# Reading the interface between a minibinder and an HK97 gp10 family phage protein

The starting design was a helical minibinder of 85 residues, set against an HK97 gp10 family phage protein from Alphaproteobacteria. All structures and outcomes described here came from computational prediction, and none was measured in an experiment.

Target sequence, possibly a single domain of the protein: MLDGATKAAIAEVQPALLKAGNRMADTMRQLAEPSRDSGDLIDSITVTPGGQTTPPYSQPGGEHVVPENQVAITAGNSKVRYPHLVEYGTKKTRAHPFFWPAFRLERKKALASIKRAISKAVRKGAKNGA

Starting binder sequence: SKEMLSTFKELLKLLVKEGKISKKTAKKAFKKAERIIEKAGEAGEFVLLNGMIMLVASYKAGGNVKAVMKMVIENFEEPEEAADQ

Folding the sequences together gives this model.
Amino acid sequence: MLDGATKAAIAEVQPALLKAGNRMADTMRQLAEPSRDSGDLIDSITVTPGGQTTPPYSQPGGEHVVPENQVAITAGNSKVRYPHLVEYGTKKTRAHPFFWPAFRLERKKALASIKRAISKAVRKGAKNGA
Amino acid sequence: SKEMLSTFKELLKLLVKEGKISKKTAKKAFKKAERIIEKAGEAGEFVLLNGMIMLVASYKAGGNVKAVMKMVIENFEEPEEAADQ
């Protein structure tokens, strides 16, 4: 049983996690675009909110329910069942080829945004207009 | 990873200064963040970055930062998810 404080905290942060997940997924799609064949792989990149089920055959982990305090980014569905067969990851290489490169790009942007939020809070940013 | 941990430290200092979490909680959170970074590399950085996103969102909303901190700390204890997500 989830208590009320835990449910409220999950609801508080899910939109921010989902926004971050969508930005990651968009970056993954951009990095994959030069390798577009039919677009099936790019179209299979999916962001699944907490409490919802990822697509069938999705990787990592296959079809599963996402924990409520998380957001999942997956590739693969019933149409693109073998994302690890992309040339970059042939011979049982296990990762999407674009996840970690996308993370490295988004890490910089996200850290800069977090640093700005901290600095503004420290300076009591609302007072600059007063 | 040094930048990640430094940023997290500054966020924790802010939260303590504003009374959102205790110093004891802040020290625990930072130690676990160091551990997940050491143990899992970039996967640990992914988990830590997501934790900071959650804390900033809660802080800006005037929400229950203490409860969010508990969730963030729990996520540091699940390294298998960090490896793929």

Binder helix 3 ran through the middle of the interface, reaching target Val13, Ala16 and Leu17 on one side and Trp100, Phe103 and Ile114 on the other. Its Glu42 and Glu45 formed salt bridges with target arginines. Helix 1 lay along the target from Arg107 to Ala121, while helix 4 covered target Ala9, Ile10 and Val13. Each mutant was built from the working design, meaning the best one up to that point, and compared with it.

## Helices 3 and 4 at the target's N-terminal helix

M54Y ranked lower than the starting design. Met54, in binder helix 3, had rested against target Val13 and Leu17. Tyrosine kept those partners and added a hydrogen bond to the backbone of target Asn69, but binder Ser58 lost its hydrogen bond to target Glu12. The rigid ring may have shifted its neighbors more than the new bond was worth.

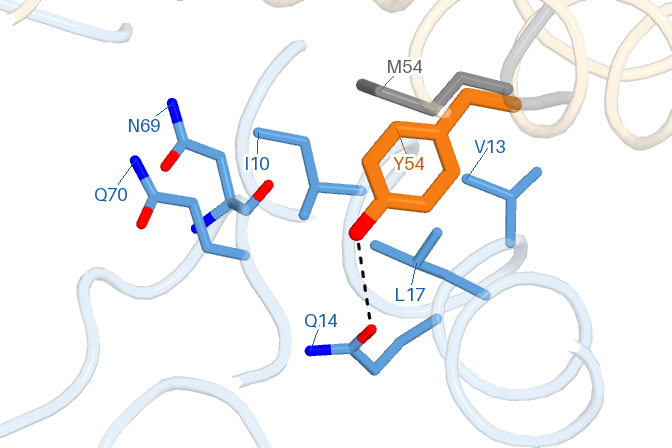
M54Y near target Val13, Leu17 and Asn69, with the old side chain in gray, the new one in orange and target residues in blue. Each close-up shows one of several predicted models, with close polar atoms joined by dashes; a bond that most other predictions lack is treated as absent in the text.

A67L was computed to be favorable and became the working design. Ala67, in helix 4, had only grazed target Ala5 and Ala9, whereas leucine sat firmly against both and reached Thr6. Small side chains leave room on a helix surface, and the larger nonpolar group probably filled it.

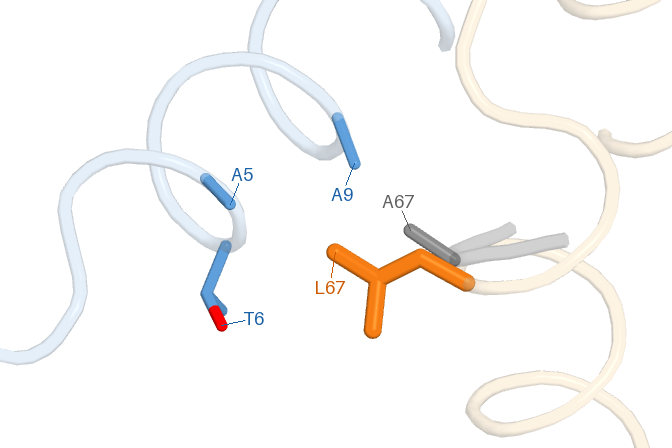
A67L beside target Ala5, Thr6 and Ala9.

## Helix 1 and the length of helix 3

L11E was predicted to be very harmful. Leu11, in helix 1, had leaned on target Ile118, and the mutant could not be placed reliably on the target. A carboxylate is costly to strip of water, and an isoleucine offers it nothing in return, which likely explains the result.

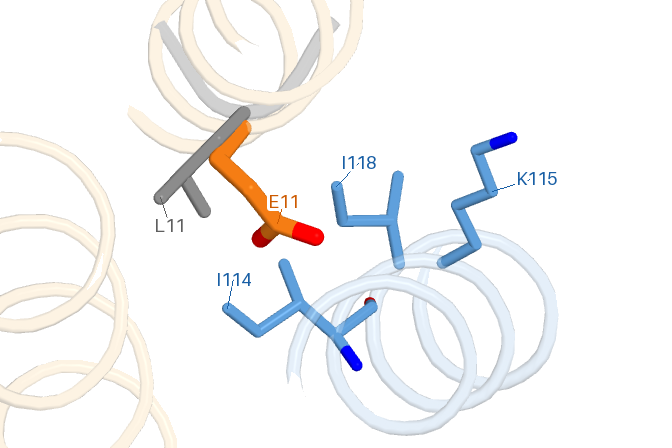
L11E laid onto the earlier design's pose, near target Ile114, Lys115 and Ile118.

E3W+E42Q+D84R ranked far lower. In helix 1, Trp3 gave up the salt bridge to target Lys115 and only brushed Leu111. In helix 3, Gln42 replaced the salt bridges to target Arg104 and Arg107 with a hydrogen bond to Arg104. Near the binder's C-terminus, Arg84 found no lasting partner where aspartate had met target Pro60. Lost charge pairing was a plausible cause, though no single change could be blamed.

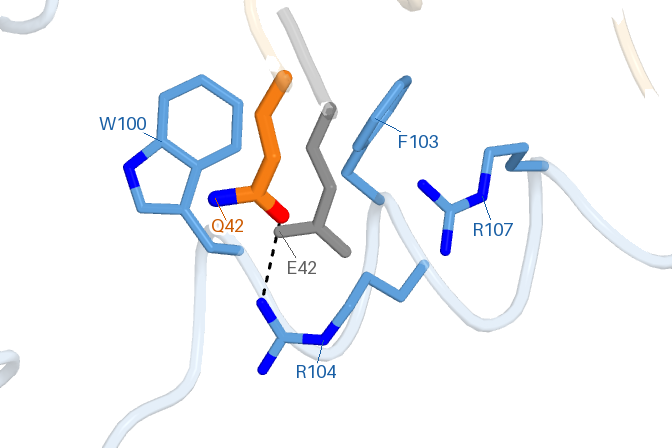
E42Q among target Trp100, Phe103, Arg104 and Arg107.

E3R+I53V+M54L was computed to be strongly unfavorable, and no dependable binding arrangement emerged. Arginine put a positive charge where Glu3 had paired with target Lys115. The other changes shortened the helix 3 side chains that had met target Ala16, Val13 and Leu17. Repulsion, poorer fit or both could have been responsible.

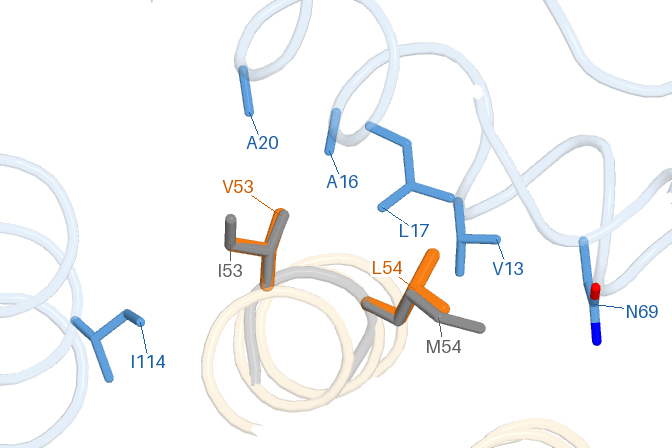
M54L and I53V laid onto the earlier design's pose, near target Val13, Ala16 and Leu17.

E3P+L11F+L49A also ranked far lower, and the binder settled in a different position. Pro3 lost the salt bridge to target Lys115, and Phe11 met target Val122 instead of Ile118. Leu49, in helix 3, had touched target Phe103, Arg107 and Ala110, while alanine only skimmed Ile114 and Ile118. With the whole binder displaced, these contacts said little about the individual changes.

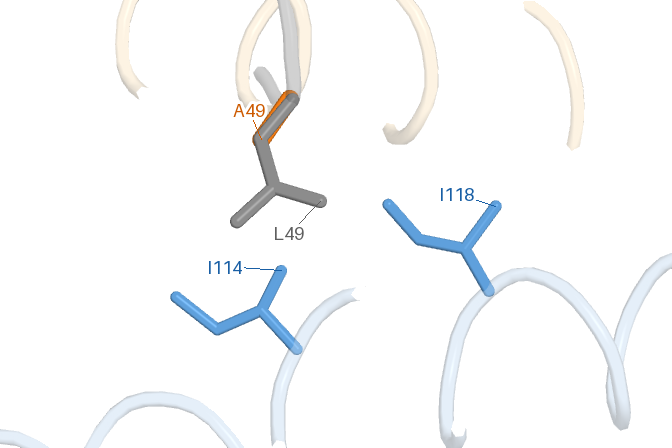
L49A near target Ile114 and Ile118, with the old binder laid onto the new pose.

M54Y, this time alongside Leu67, was predicted to be very harmful. Tyrosine again reached target Val13, Leu17 and Asn69, now without the backbone hydrogen bond. Binder Ser58 again let go of target Glu12, Ile53 left target Ala16, and Glu42 lost its salt bridge to target Arg107. In both backgrounds, the ring seemed to unsettle helix 3.

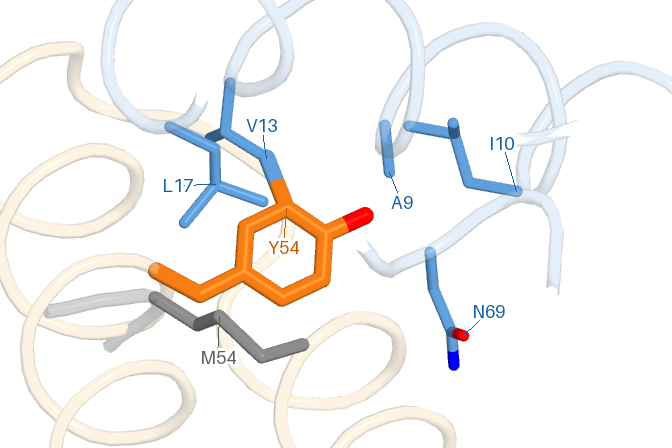
M54Y beside target Ile10, Val13, Leu17 and Asn69.

## The arginine patch and the helix 4 edge

E42K ranked lower. Lysine still lay against target Trp100, but the glutamate's salt bridges to Arg104 and Arg107 were gone, and a positive charge now sat close to Arg104. Because this change came alone, it gave more direct evidence that the patch favored an acidic partner.

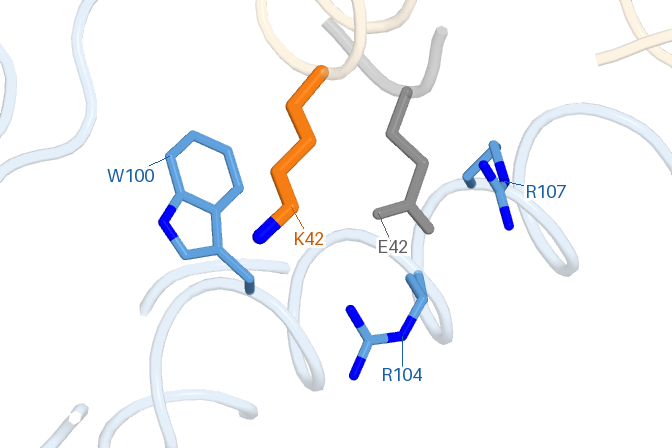
E42K facing target Trp100, Arg104 and Arg107.

L67V was predicted to be harmless, ranking about level with the working design, which kept its leucine. Valine lost target Thr6 but still covered Ala5 and Ala9. Together with the alanine comparison, this suggested that covering those small residues mattered more than reaching the threonine.

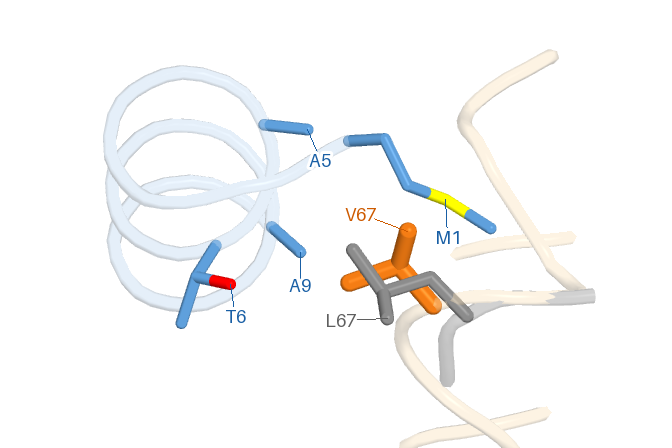
L67V near target Ala5, Thr6 and Ala9.

## The middle of the interface

E10I+L14V+A57V was computed to be strongly unfavorable, leaving the binder's position uncertain. In helix 1, Glu10 had rested on target Ile118 and Leu14 on Ala121. In helix 3, Ala57 had been in light contact with target Glu12, Val13 and Ala16. All the replacements were beta-branched, a shape that helices accommodate less readily, and valine may also have crowded position 57.

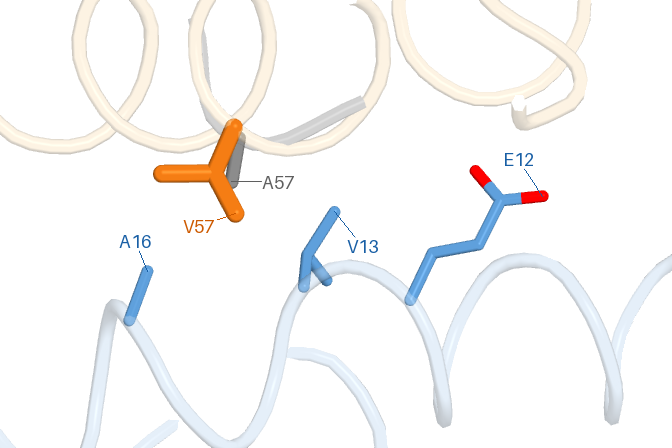
A57V laid onto the earlier design's pose, near target Glu12, Val13 and Ala16.

E10K+V56M+S58R ranked far lower. Lys10 stayed on target Ile118, and Arg58 replaced serine's hydrogen bond to target Glu12 with a salt bridge. However, Met56 met target Ala117 instead of Ile114, binder Met52 also left Ile114, and binder Leu49 left target Phe103. The new charge pair apparently could not offset the loss of nonpolar contact.

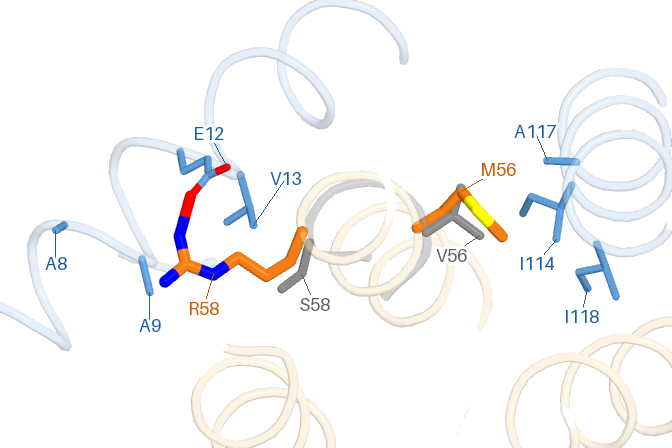
S58R and V56M near target Ala9, Glu12, Ile114 and Ala117.

L49E was predicted to be very harmful, and the model gave no trustworthy placement. Leucine had sat against target Phe103, Arg107 and Ala110. Even with that arginine nearby, the site was probably too enclosed by nonpolar groups to accept a negative charge.

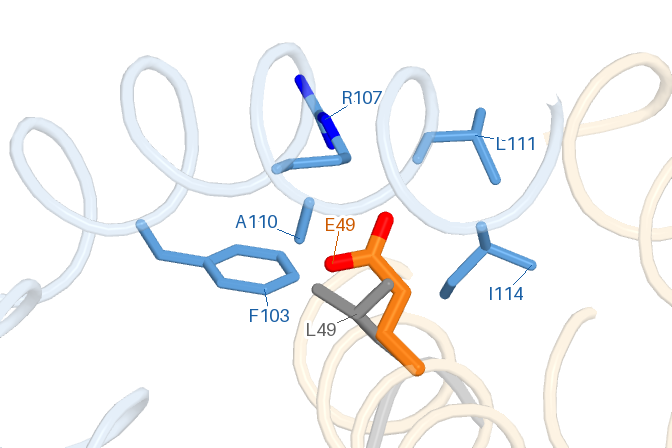
L49E laid onto the earlier design's pose, among target Phe103, Arg107, Ala110 and Leu111.

L11A+M54R+S58L ranked far lower, with no reliable model of the complex. The changes trimmed the side chain that had covered target Ile118, put a charge where methionine had met target Val13 and Leu17, and removed the hydroxyl that had bonded to target Glu12. Each was a plausible liability, and their effects could not be separated.

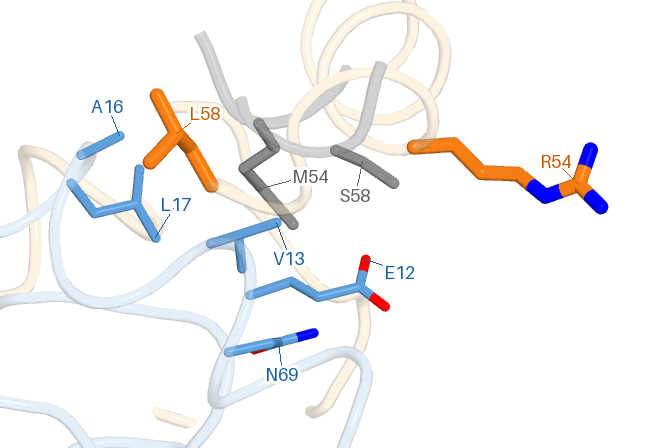
S58L and M54R laid onto the earlier design's pose, near target Glu12, Val13 and Leu17.

L49Q was computed to be roughly neutral, so leucine stayed. Glutamine held on to target Ala110 but not Phe103 or Arg107, while binder Thr7, Phe46 and Asn50 picked up contacts elsewhere. Since glutamine is nearly the same shape as glutamate, the earlier penalty at this position probably came from charge, and polarity alone seemed tolerable.

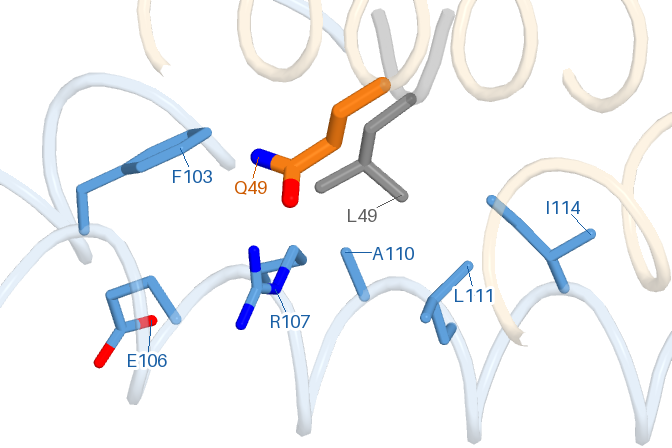
L49Q among target Phe103, Arg107, Ala110 and Ile114.

## The Asn69 loop and the aromatic patch

A43M+M71L+N75E was predicted to be harmful. Met43 touched target Trp100, as alanine had. In helix 4, Leu71 kept target Ile10 but lost Thr6, and Glu75 formed hydrogen bonds to target Asn69 and Gln70, which asparagine had only approached in the working design. Meanwhile, the salt bridge from binder Glu42 to target Arg107 disappeared, as did the backbone hydrogen bond from binder Asn64 to target Glu12. The new loop bonds, likely competing with water, seemed not to cover these losses.

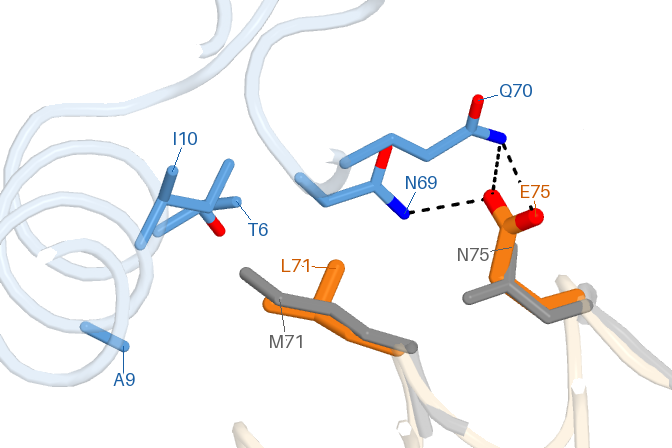
M71L and N75E near target Thr6, Ile10, Asn69 and Gln70.

E18M+F46A+I53G was computed to be strongly unfavorable. Met18, in helix 1, reached target Gly125, where glutamate had only skimmed Ala121. In helix 3, Phe46 had spanned target Phe99, Trp100 and Phe103, but alanine retained only Phe103, and Gly53 lost target Ala16. Stripping out large nonpolar side chains and adding a flexible glycine probably both contributed.

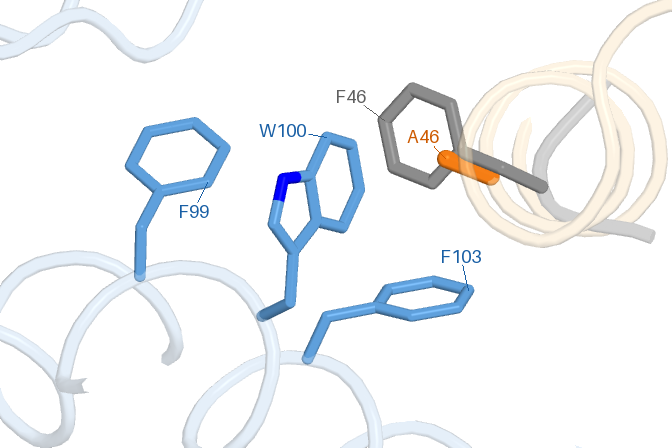
F46A beside target Phe99, Trp100 and Phe103.

## Around target Ile114 and Lys115

M52R ranked far lower and could not be docked with any certainty. Met52, in helix 3, had lain against target Ile114. Arginine is similarly long and flexible, but its charged tip would have faced a greasy surface on a helix already rich in positive charge, a likely mismatch.

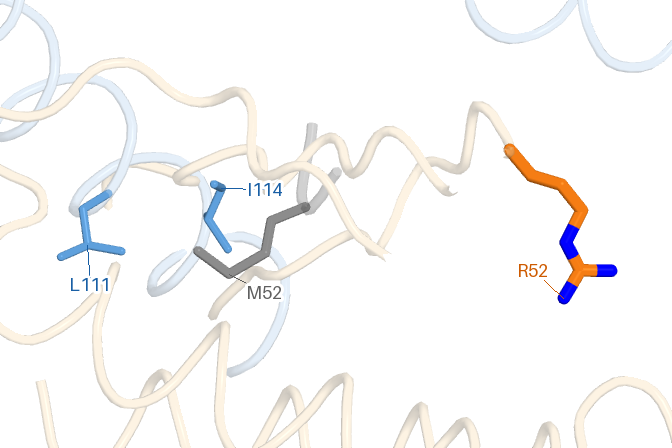
M52R laid onto the earlier design's pose, near target Leu111 and Ile114.

E3N+N75Q+P79L ranked higher and became the working design. Asn3 kept the contact with target Leu111 and exchanged the salt bridge to Lys115 for a hydrogen bond. Gln75 remained only loosely near target Asn69 and Gln70, and neither proline nor leucine at position 79 engaged the target consistently. The contacts did not explain the gain. Removing a proline may have steadied helix 4, but no mutant tested that alone.

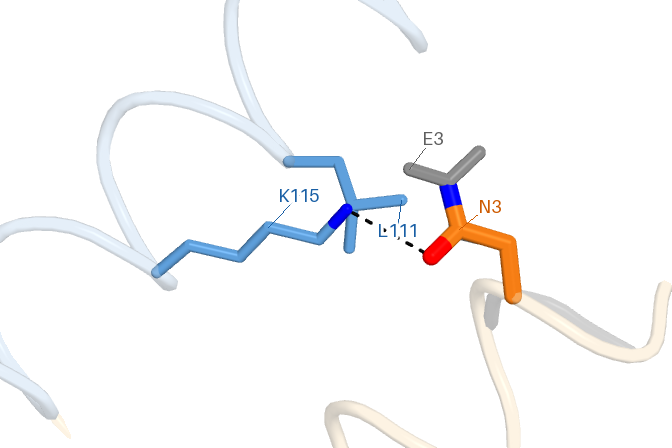
E3N beside target Leu111 and Lys115.

## What the target wants from a binder

The best design overall carried E3N+A67L+N75Q+P79L. It ranked far higher than the starting design, and its interface was predicted with confidence.

Final binder sequence: SKNMLSTFKELLKLLVKEGKISKKTAKKAFKKAERIIEKAGEAGEFVLLNGMIMLVASYKAGGNVKLVMKMVIEQFEELEEAADQ

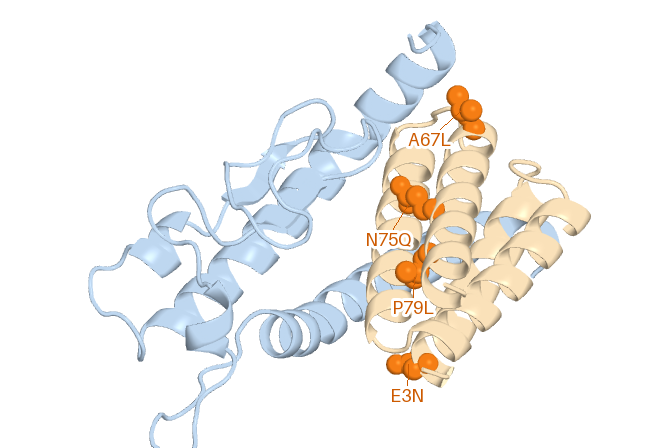
The whole final complex, with the target in pale blue, the binder in pale orange and side chains that differ from the start as orange spheres.

The predictions favored a largely nonpolar center, with binder Leu11 on target Ile118, Met52 on Ile114, and Met54 on Val13 and Leu17. Position 49 accepted leucine or glutamine, and position 67 did better with leucine, or about equally valine, over target Ala5 and Ala9 than with alanine. Binder Phe46 against target Trp100 and Phe103, and Ile53 against Ala16, also looked worth keeping, although they were only changed in combinations.

Around that center, the predictions favored an acidic residue at binder position 42, facing target Arg104 and Arg107. The best design also kept Glu45 paired with target Arg107 and Ser58 bonded to target Glu12, while a neutral hydrogen-bonding side chain at position 3 was enough for target Lys115.

The changes to avoid, on these predictions, were glutamate at binder positions 11 or 49, arginine at 52, lysine at 42 and tyrosine at 54. Mutants that gained a polar bond while disturbing established contacts generally ranked lower.